Shaping an antibody against Q58102

The starting design is an antibody Fv, a pair of heavy and light variable domains, and it has no reliably predicted position on its target, the protein with UniProt accession Q58102. All structures and binding outcomes described here are computed, not measured.

Target sequence: LMDVHVLFSGGKDSSLSAVILKKLGYNPHLITINFGVIPSYKLAEETAKILGFKHKVITLDRKIVEKAADMIIEHKYPGPAIQYVHKTVLEILADEYSILADGTRRDDRVPKLSYSEIQSLEMRKNIQYITPLMGFGYKTLRHLASEFFILEEIKSGTKLSSDYEAEIRHILKERGESPEKYFPEHKQTRVVGLKKEI

Starting design: VH: EVQLVESGGGLVKPGGSLRLSCAASGFTFSDYYMSWVRQTPEKRLEWVAYISSSGSTIYFPDSVQGRFTISRDNAKNSLYLQMNSLRAEDTAVYYCAREPWFDSEYFDYWGQGTTVTVSS VL: DIVMTQTPLSLSVTPGQPASISCKSSQSLLHYEGKTYLNWYLQKPGQSPQLLIYEVSNRFSGVPDRFSGSGSGTDFTLKISRVEAEDVGVYYCMQSIQLPYTFGGGTKVEIK

The two are predicted to dock like this:
Amino acid sequence: LMDVHVLFSGGKDSSLSAVILKKLGYNPHLITINFGVIPSYKLAEETAKILGFKHKVITLDRKIVEKAADMIIEHKYPGPAIQYVHKTVLEILADEYSILADGTRRDDRVPKLSYSEIQSLEMRKNIQYITPLMGFGYKTLRHLASEFFILEEIKSGTKLSSDYEAEIRHILKERGESPEKYFPEHKQTRVVGLKKEI
Amino acid sequence: EVQLVESGGGLVKPGGSLRLSCAASGFTFSDYYMSWVRQTPEKRLEWVAYISSSGSTIYFPDSVQGRFTISRDNAKNSLYLQMNSLRAEDTAVYYCAREPWFDSEYFDYWGQGTTVTVSS
Amino acid sequence: DIVMTQTPLSLSVTPGQPASISCKSSQSLLHYEGKTYLNWYLQKPGQSPQLLIYEVSNRFSGVPDRFSGSGSGTDFTLKISRVEAEDVGVYYCMQSIQLPYTFGGGTKVEIK
Repeated sequence: LMDVHVLFSGGKDSSLSAVILKKLGYNPHLITINFGVIPSYKLAEETAKILGFKHKVITLDRKIVEKAADMIIEHKYPGPAIQYVHKTVLEILADEYSILADGTRRDDRVPKLSYSEIQSLEMRKNIQYITPLMGFGYKTLRHLASEFFILEEIKSGTKLSSDYEAEIRHILKERGESPEKYFPEHKQTRVVGLKKEI
Repeated sequence: EVQLVESGGGLVKPGGSLRLSCAASGFTFSDYYMSWVRQTPEKRLEWVAYISSSGSTIYFPDSVQGRFTISRDNAKNSLYLQMNSLRAEDTAVYYCAREPWFDSEYFDYWGQGTTVTVSS
Repeated sequence: DIVMTQTPLSLSVTPGQPASISCKSSQSLLHYEGKTYLNWYLQKPGQSPQLLIYEVSNRFSGVPDRFSGSGSGTDFTLKISRVEAEDVGVYYCMQSIQLPYTFGGGTKVEIK
């Protein structure tokens, strides 16, 4: 009955978060963030249709990912930039939505808000921020994902992904950088079907 | 028990072609990503092909790109490697290898291998 | 391509003694999301490779606890606490952080 807005990439983690929230009695609304650089949201739109949840794309200021690119070039490592983008997205969405969620896992390093950052966000914005996967270790998450989803691996950087990486890679190329220097061409998992009704 | 059995190896002249097969049993083949890995006479291991569980996503290293194709028939639990324009450096034992389900990037089971020799 | 360098090339070990194998990568195997993509395989004489350790330190099912993996970034180690006759073979490390996947050159472990 309560609406929850889920940051959604179409990957297994954000998809599983939405499924768990639905099973808990929430009404999930999926949000994919775009920065107006490339149409990176298309795979997430396809996955949202497979899952049967309402979905929308929100376009935010390109300057956010321009700054992320600056940070990557300076630090020679993408972690801080990804964390910055994620925090900034949550701050902006918190002005519009009272219950936010994402696919952050217990074993993640980045993006992941600390306990004090979560408390600050919730208090300053008067919202709830829900991370449904935080109570589960990797083996449990693998089991749950395999119960619900048909998954496919894609190579990051060779097809559009709906996370922040795709647009940041594009900006790096525009600046004459080689994105592969900072973002390895790693296989990513996306949901391509359901095994089980939600 | 997981079994992977390769076949189709043999002696072939440079420029020739071979088709390798891998018969899978003991698991739901259509759920798993598959690769071909070869071992040269010098005992070096080289990854040479990847195919997703549905067959929709395929990757090759530059050394074989354009010469090799990979396919699968999930109804027959079979993986294939078509090798064209073979060169002496393609001489190796060819293994089919299974990646565990998703989110795993290692080879948990390997077949026994089939030998390809490219020689005049 | 990521170059994987193993040392030593070979190692002769008295049964029951420890063994240690080093693997170094030409660039970090740590993904910014937190996983490190370094795996170890053993190829026993006359057999195909078999998985020992995945993601640096996780033993695959059925692998004895005398095998342990450690390391971070670019430097990784496989240890065998007490070498047994069945541990003879060639050990390979592999990176899977990016395509193409690449293997180390191998370390041959022999008894004696």

Binder residues carry H: for the heavy chain or L: for the light chain, and target residues have no prefix. Numbering runs sequentially along each chain, without a standard antibody scheme. Each variant is built on the best design so far and compared with it.

What does H:S52Q/L:H31S do in the CDR-H2 and CDR-L1 binding loops? In silico, it fares as poorly as the start. A longer polar side chain in one loop and a smaller one in the other leave the antibody without a dependable placement, and neither is kept.

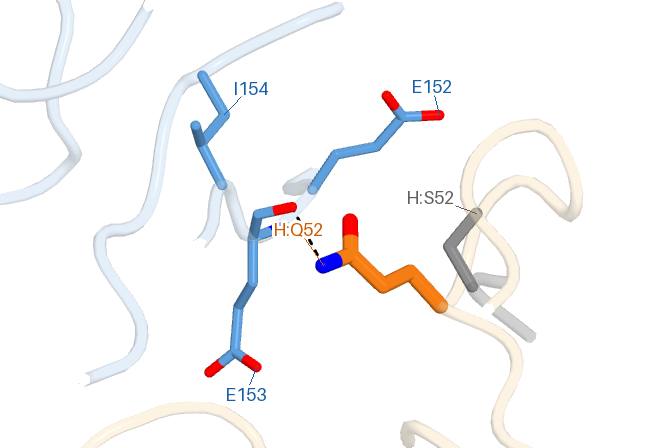
H:S52Q near E152, E153 and I154, with the old side chain gray, the new one orange and target residues blue. Dashes in these pictures mark polar contacts in a single prediction; some don't hold up in repeat predictions, and the text doesn't count them.

How about H:S53T/H:F102Y/L:L99F? The computed result is just as poor. These replacements add a little bulk to CDR-H2, CDR-H3 and CDR-L3, but there is still no trustworthy interface to interpret. The starting design stays.

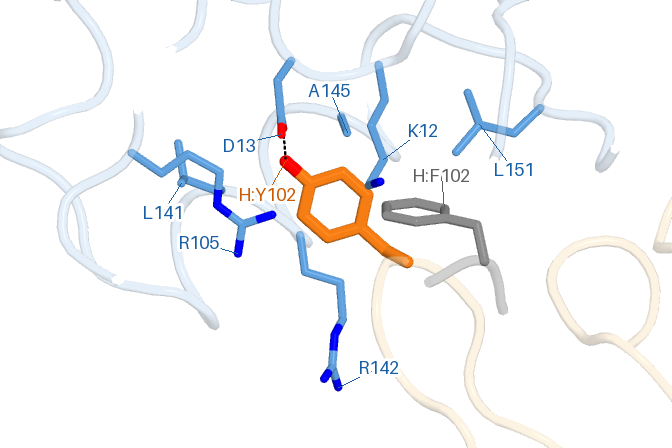
H:F102Y with K12, R105, L141, R142 and nearby target residues.

Does L:H31Y/L:I97L make a difference? It does not, matching the weak start in silico. Exchanging one ring for another in CDR-L1 and one hydrophobic side chain for its isomer in CDR-L3 leaves the placement unresolved, so both are dropped.

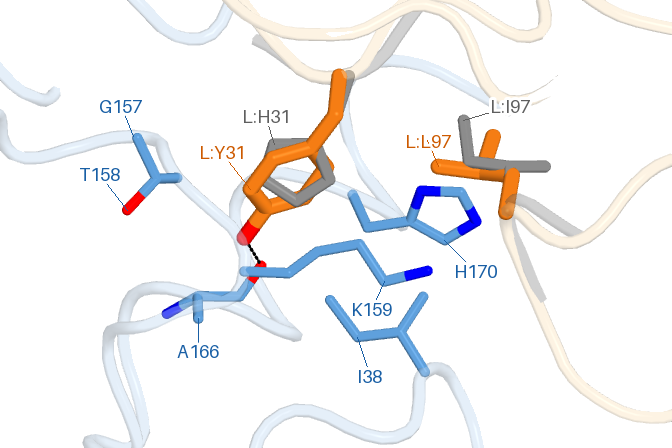
L:H31Y/L:I97L near I38, T158, K159 and H170, with the old binder laid onto the new pose.

What happens with H:F102Y/H:D103E in CDR-H3? This variant outperforms the start by a wide margin in silico and becomes the best design so far. A defined interface appears. H:Y102 nestles among K12, Y138, L141, R142 and A145, with its backbone hydrogen bonded to Y138. H:E103 forms salt bridges with K12 and R105, although the negative D13 is close by. Glutamate reaches one carbon farther than aspartate, which may bring those positive partners within range, but this comparison cannot separate the two replacements.

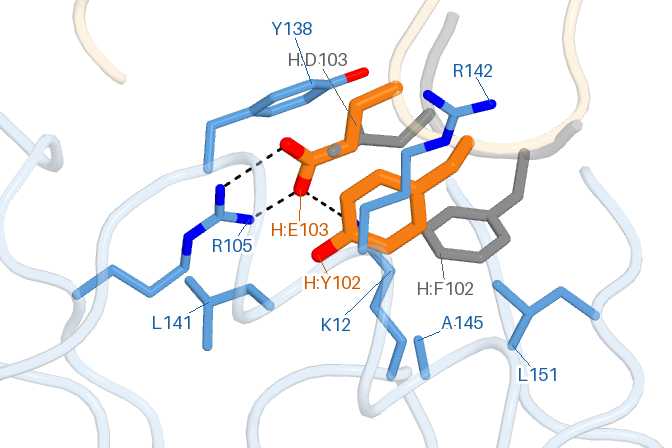
H:F102Y/H:D103E among target residues including K12, R105, Y138 and R142.

What does the larger ring of H:Y50W do in CDR-H2? It performs about the same in silico and is not kept. Tyrosine hydrogen bonds to E153 and rests against K187, whereas tryptophan lies against both without that bond. Elsewhere, H:Y59 gains contact with K187 while H:S56 loses its hydrogen bond to E152, so gains and losses may roughly cancel.

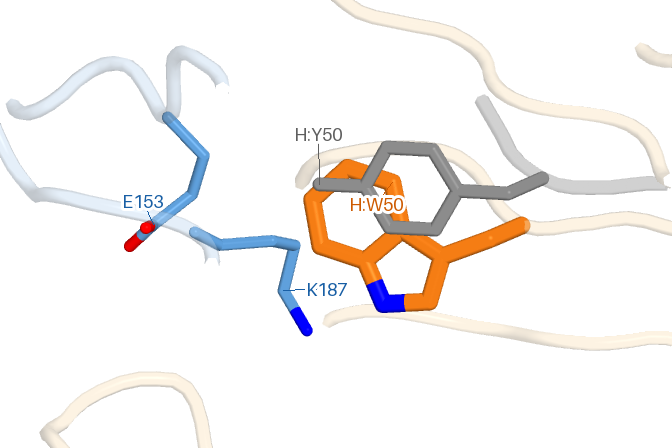
H:Y50W beside E153 and K187.

How does L:I97Q fare in CDR-L3? It underperforms severely in silico and is discarded. Isoleucine sits against P184 while its backbone hydrogen bonds to H186. With glutamine, the whole antibody loses its reliable placement. A branched hydrophobic side chain plausibly suits the proline ring better than a flexible amide does, and may steady the backbone bond too.

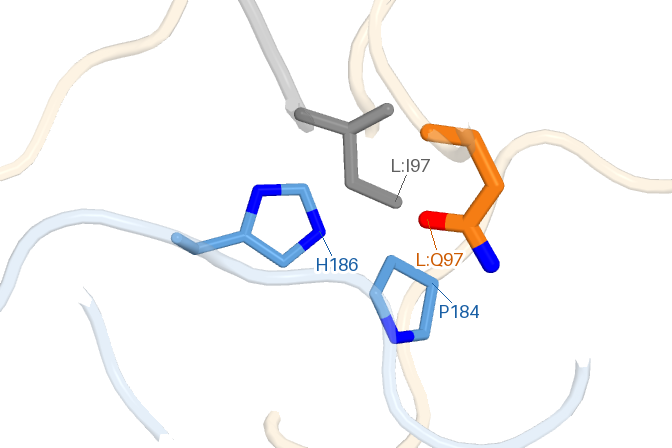
L:I97Q beside P184 and H186.

What comes of H:S53T/H:E103D/L:E33Q? The combination underperforms in silico and is set aside. Beforehand, H:S53 grazes L151, H:E103 pairs with K12 and R105, and L:E33 bonds to R109 backbone to backbone. Afterwards, the complex has no dependable arrangement. Shortening the acid at H:103 is a likely cause, since it could strain the salt bridges, though it is not tested alone.

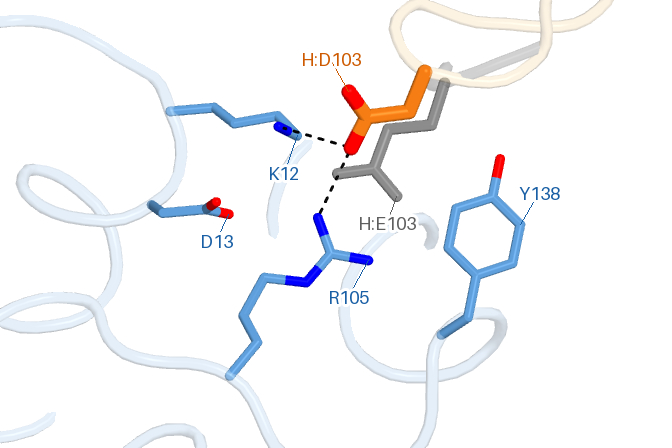
H:E103D with K12, D13, R105 and Y138.

What if H:S104E puts another acid in CDR-H3? It probably underperforms in silico, so serine stays. Glutamate preserves the hydrogen bond to Y138, leans against that residue and adds a salt bridge with R142, while H:Y102 loses touch with A145. These mostly attractive changes do not explain the result: a new salt bridge is no guarantee of a better design.

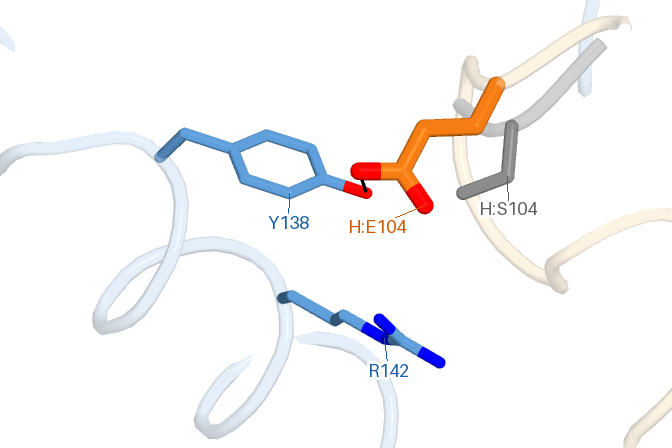
H:S104E beside Y138 and R142.

How do the aromatic replacements H:Y50W/H:Y102F behave together? They outperform the best design so far in silico, and both are carried forward. H:W50 again trades the E153 hydrogen bond for close contact with E153 and K187. H:F102 keeps the tyrosine's neighbors and its backbone bond to Y138, suggesting that this largely nonpolar contact has no need of a hydroxyl. Since H:Y50W alone makes little difference, the gain may come from phenylalanine or from the pairing.

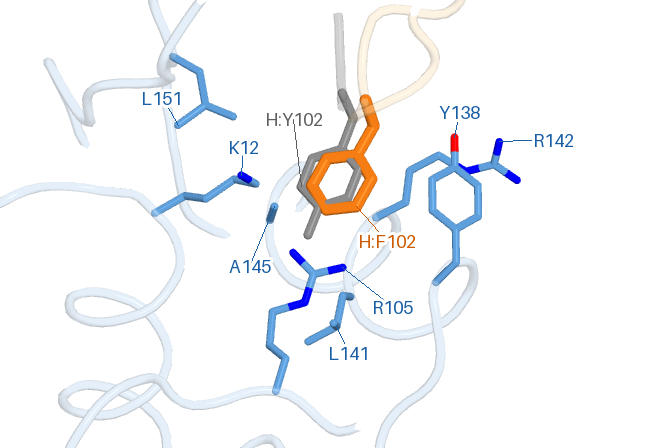
H:Y102F among target residues including K12, Y138, L141, R142 and A145.

On this background, what does H:S53T/H:S104E/L:E33Q do? It outperforms in silico, and all three replacements stay. H:E104 adds close contact with Y138 to the existing hydrogen bond, this time without the R142 salt bridge. Neither serine nor threonine at H:53 touches the target steadily, and L:Q33 retains the backbone bond to R109. Hydrogen bonds from H:S54 to E152 and from H:Y59 to K155 disappear, so the contacts offer no clear explanation. Each replacement appears in an earlier discarded variant, which suggests that context matters.

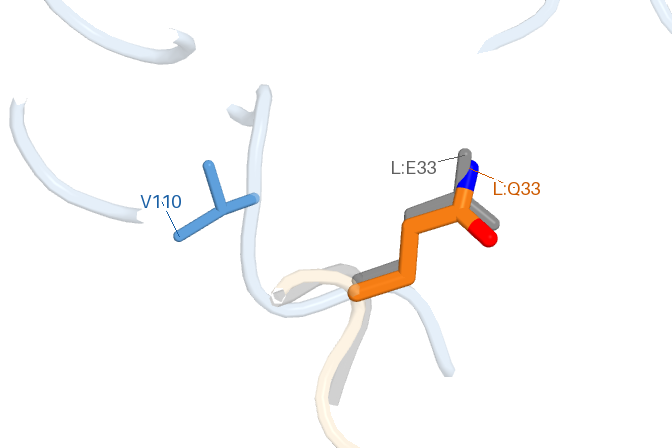
L:E33Q near V110.

What follows from restoring earlier residues with H:W50Y/H:F102Y/H:E104S? In silico the variant underperforms, leaving the best design so far unchanged. H:Y50 recovers its hydrogen bond to E153, but H:Y33 loses its own. H:Y102 lacks phenylalanine's contact with L141, and H:S104 only brushes Y138. A looser fit of CDR-H3 against this helix may contribute, though no single replacement can be blamed.

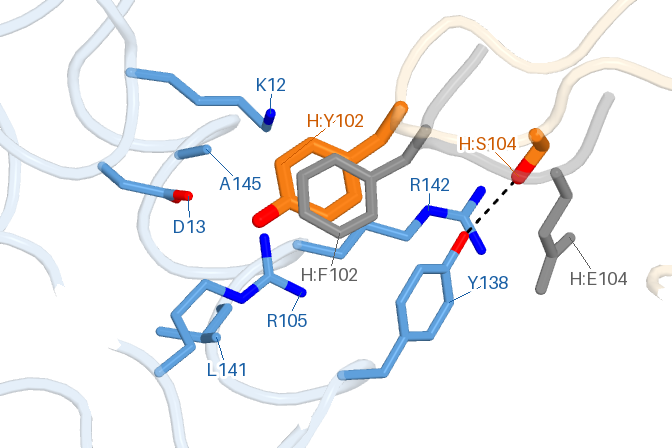
H:F102Y/H:E104S with target residues including K12, Y138, L141 and R142.

Does L:K35R matter in CDR-L1? It comes out about level in silico. The positive charge is preserved and neither side chain makes lasting contact with the target, which fits the lack of change. Lysine remains.

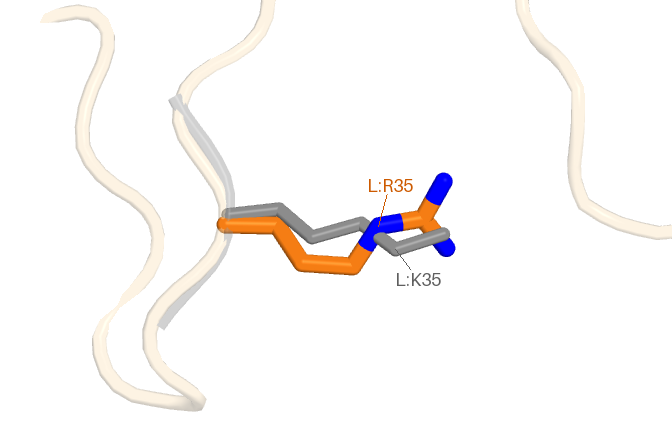
L:K35R, with no target residue close enough to be drawn.

What is the effect of H:S52N/H:S54R/L:E55K? It strongly outperforms in silico and becomes the best design so far. Where serine only skims E153, H:N52 lies against it and forms a hydrogen bond. H:R54 reaches a strand that its predecessor does not steadily touch, lying along I150 and bonding to the backbone of L151. Longer polar side chains seem to suit this stretch, and H:Y59 also gains a bond to the E153 backbone. In CDR-L2, L:55 has no steady target contact before or after, but its charge reversal might help redirect L:K35, which now pairs with D107 despite the positive R105 nearby. The credit belongs to the set.

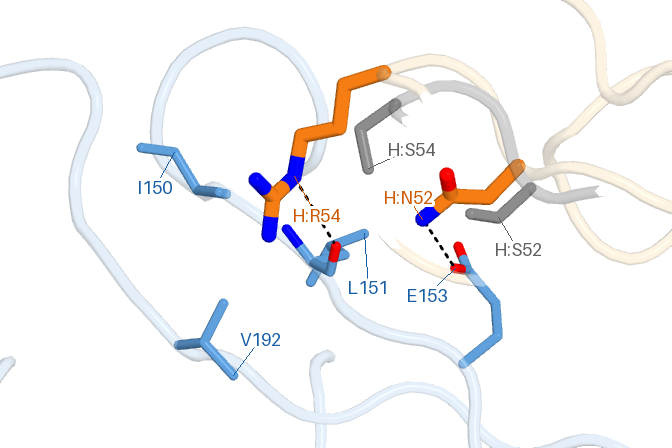
H:S52N/H:S54R with I150, L151, E153 and V192.

Where does H:S35N/L:Q27K/L:K35R land? It slightly underperforms in silico and is not adopted. H:35, in CDR-H1, has no steady target contact with either residue. L:K27 turns a glancing contact with E180 into a hydrogen bond to its backbone. L:R35 keeps the D107 salt bridge, bonds to that residue's backbone and also pairs with D108, while staying near R105. The added bonds do not account for the small decline.

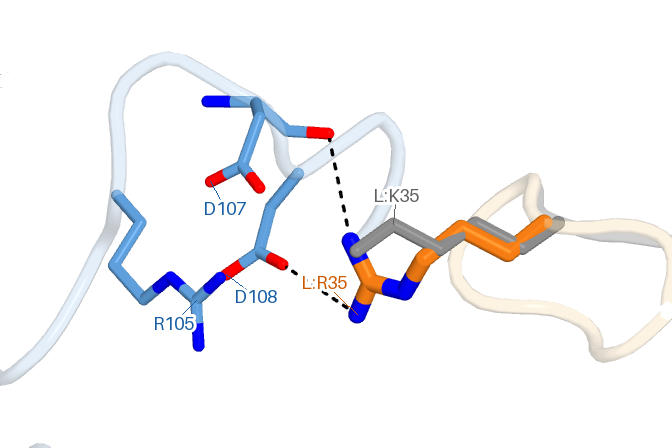
L:K35R beside R105, D107 and D108.

What happens when H:E105Q removes a charge from CDR-H3? The variant underperforms in silico, so glutamate is retained. Glutamine has nearly the same shape and still hydrogen bonds to H186, but the salt bridge with K187 is gone. Neighboring contacts shift too: H:E104 loses its hydrogen bond to Y138, while H:W101 meets K12 and A145. This lone replacement suggests that the negative charge itself is valuable here.

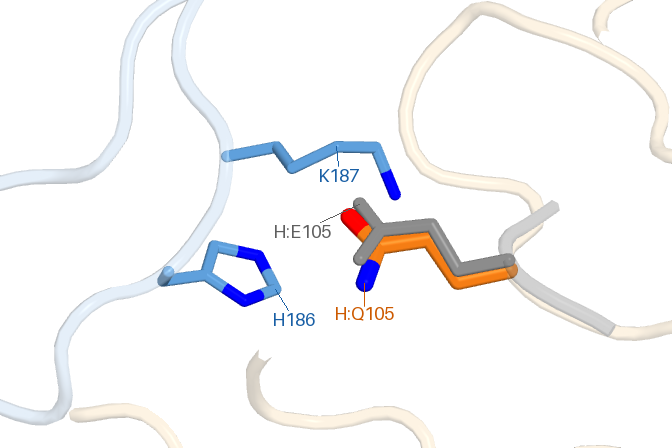
H:E105Q beside H186 and K187.

How does H:R54Y/H:Y59M/H:F102Y compare? It underperforms by a large margin in silico and is dropped. H:Y54 engages K195 in place of I150 and L151. H:M59 touches E153 and K187 but gives up tyrosine's bond to the E153 backbone and its contact with K155. H:Y102 gains a hydrogen bond to R105 while losing its backbone bond to Y138, and L:Q33 loses its bond to R109. Backbone hydrogen bonds demand precise geometry, so their loss may signal a poorer fit across the interface.

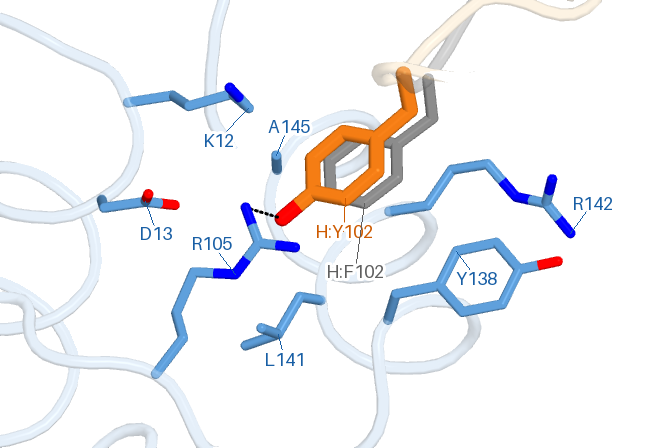
H:F102Y among target residues including K12, R105, Y138 and R142.

The best design overall carries H:Y50W/H:S52N/H:S53T/H:S54R/H:D103E/H:S104E/L:E33Q/L:E55K. It far outperforms the start in silico, and its interface is predicted with confidence.

Final design: VH: EVQLVESGGGLVKPGGSLRLSCAASGFTFSDYYMSWVRQTPEKRLEWVAWINTRGSTIYFPDSVQGRFTISRDNAKNSLYLQMNSLRAEDTAVYYCAREPWFEEEYFDYWGQGTTVTVSS VL: DIVMTQTPLSLSVTPGQPASISCKSSQSLLHYQGKTYLNWYLQKPGQSPQLLIYKVSNRFSGVPDRFSGSGSGTDFTLKISRVEAEDVGVYYCMQSIQLPYTFGGGTKVEIK

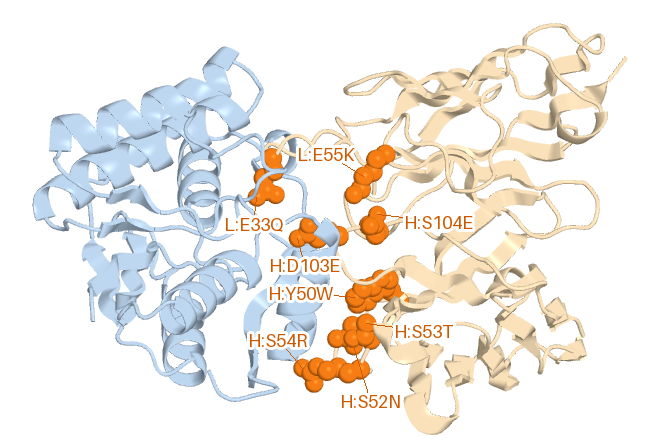
The whole final complex, with the target pale blue, the binder pale orange and side chains that differ from the start as orange spheres.

The predictions favor a CDR-H3 that combines aromatic rings with well-placed acids. H:W101 and H:F102 cover the helix running from Y138 to S146, with H:E104 against Y138. H:E103 reaches K12 and R105, while H:E99 and H:E105 pair with K187. Along the strand from I150 to K155, the predictions favor rings and hydrogen bond donors, supplied by H:Y33, H:W50, H:N52, H:R54 and H:Y59. In the light chain, they favor hydrophobic L:I97 against P184, in an interface where L:Y32 sits among P78, I82 and F183, L:Y37 meets H186 and the L:Q33 backbone bonds to R109.

The clearest things to avoid are a polar amide at L:97 and a neutralized H:105. Evidence from combined replacements also argues against shortening H:103 or giving up the bonds that H:R54 and H:Y59 make to the target's backbone. Extra contacts do not reliably help, so the predictions favor preserving these anchors and judging each replacement alongside its neighbors.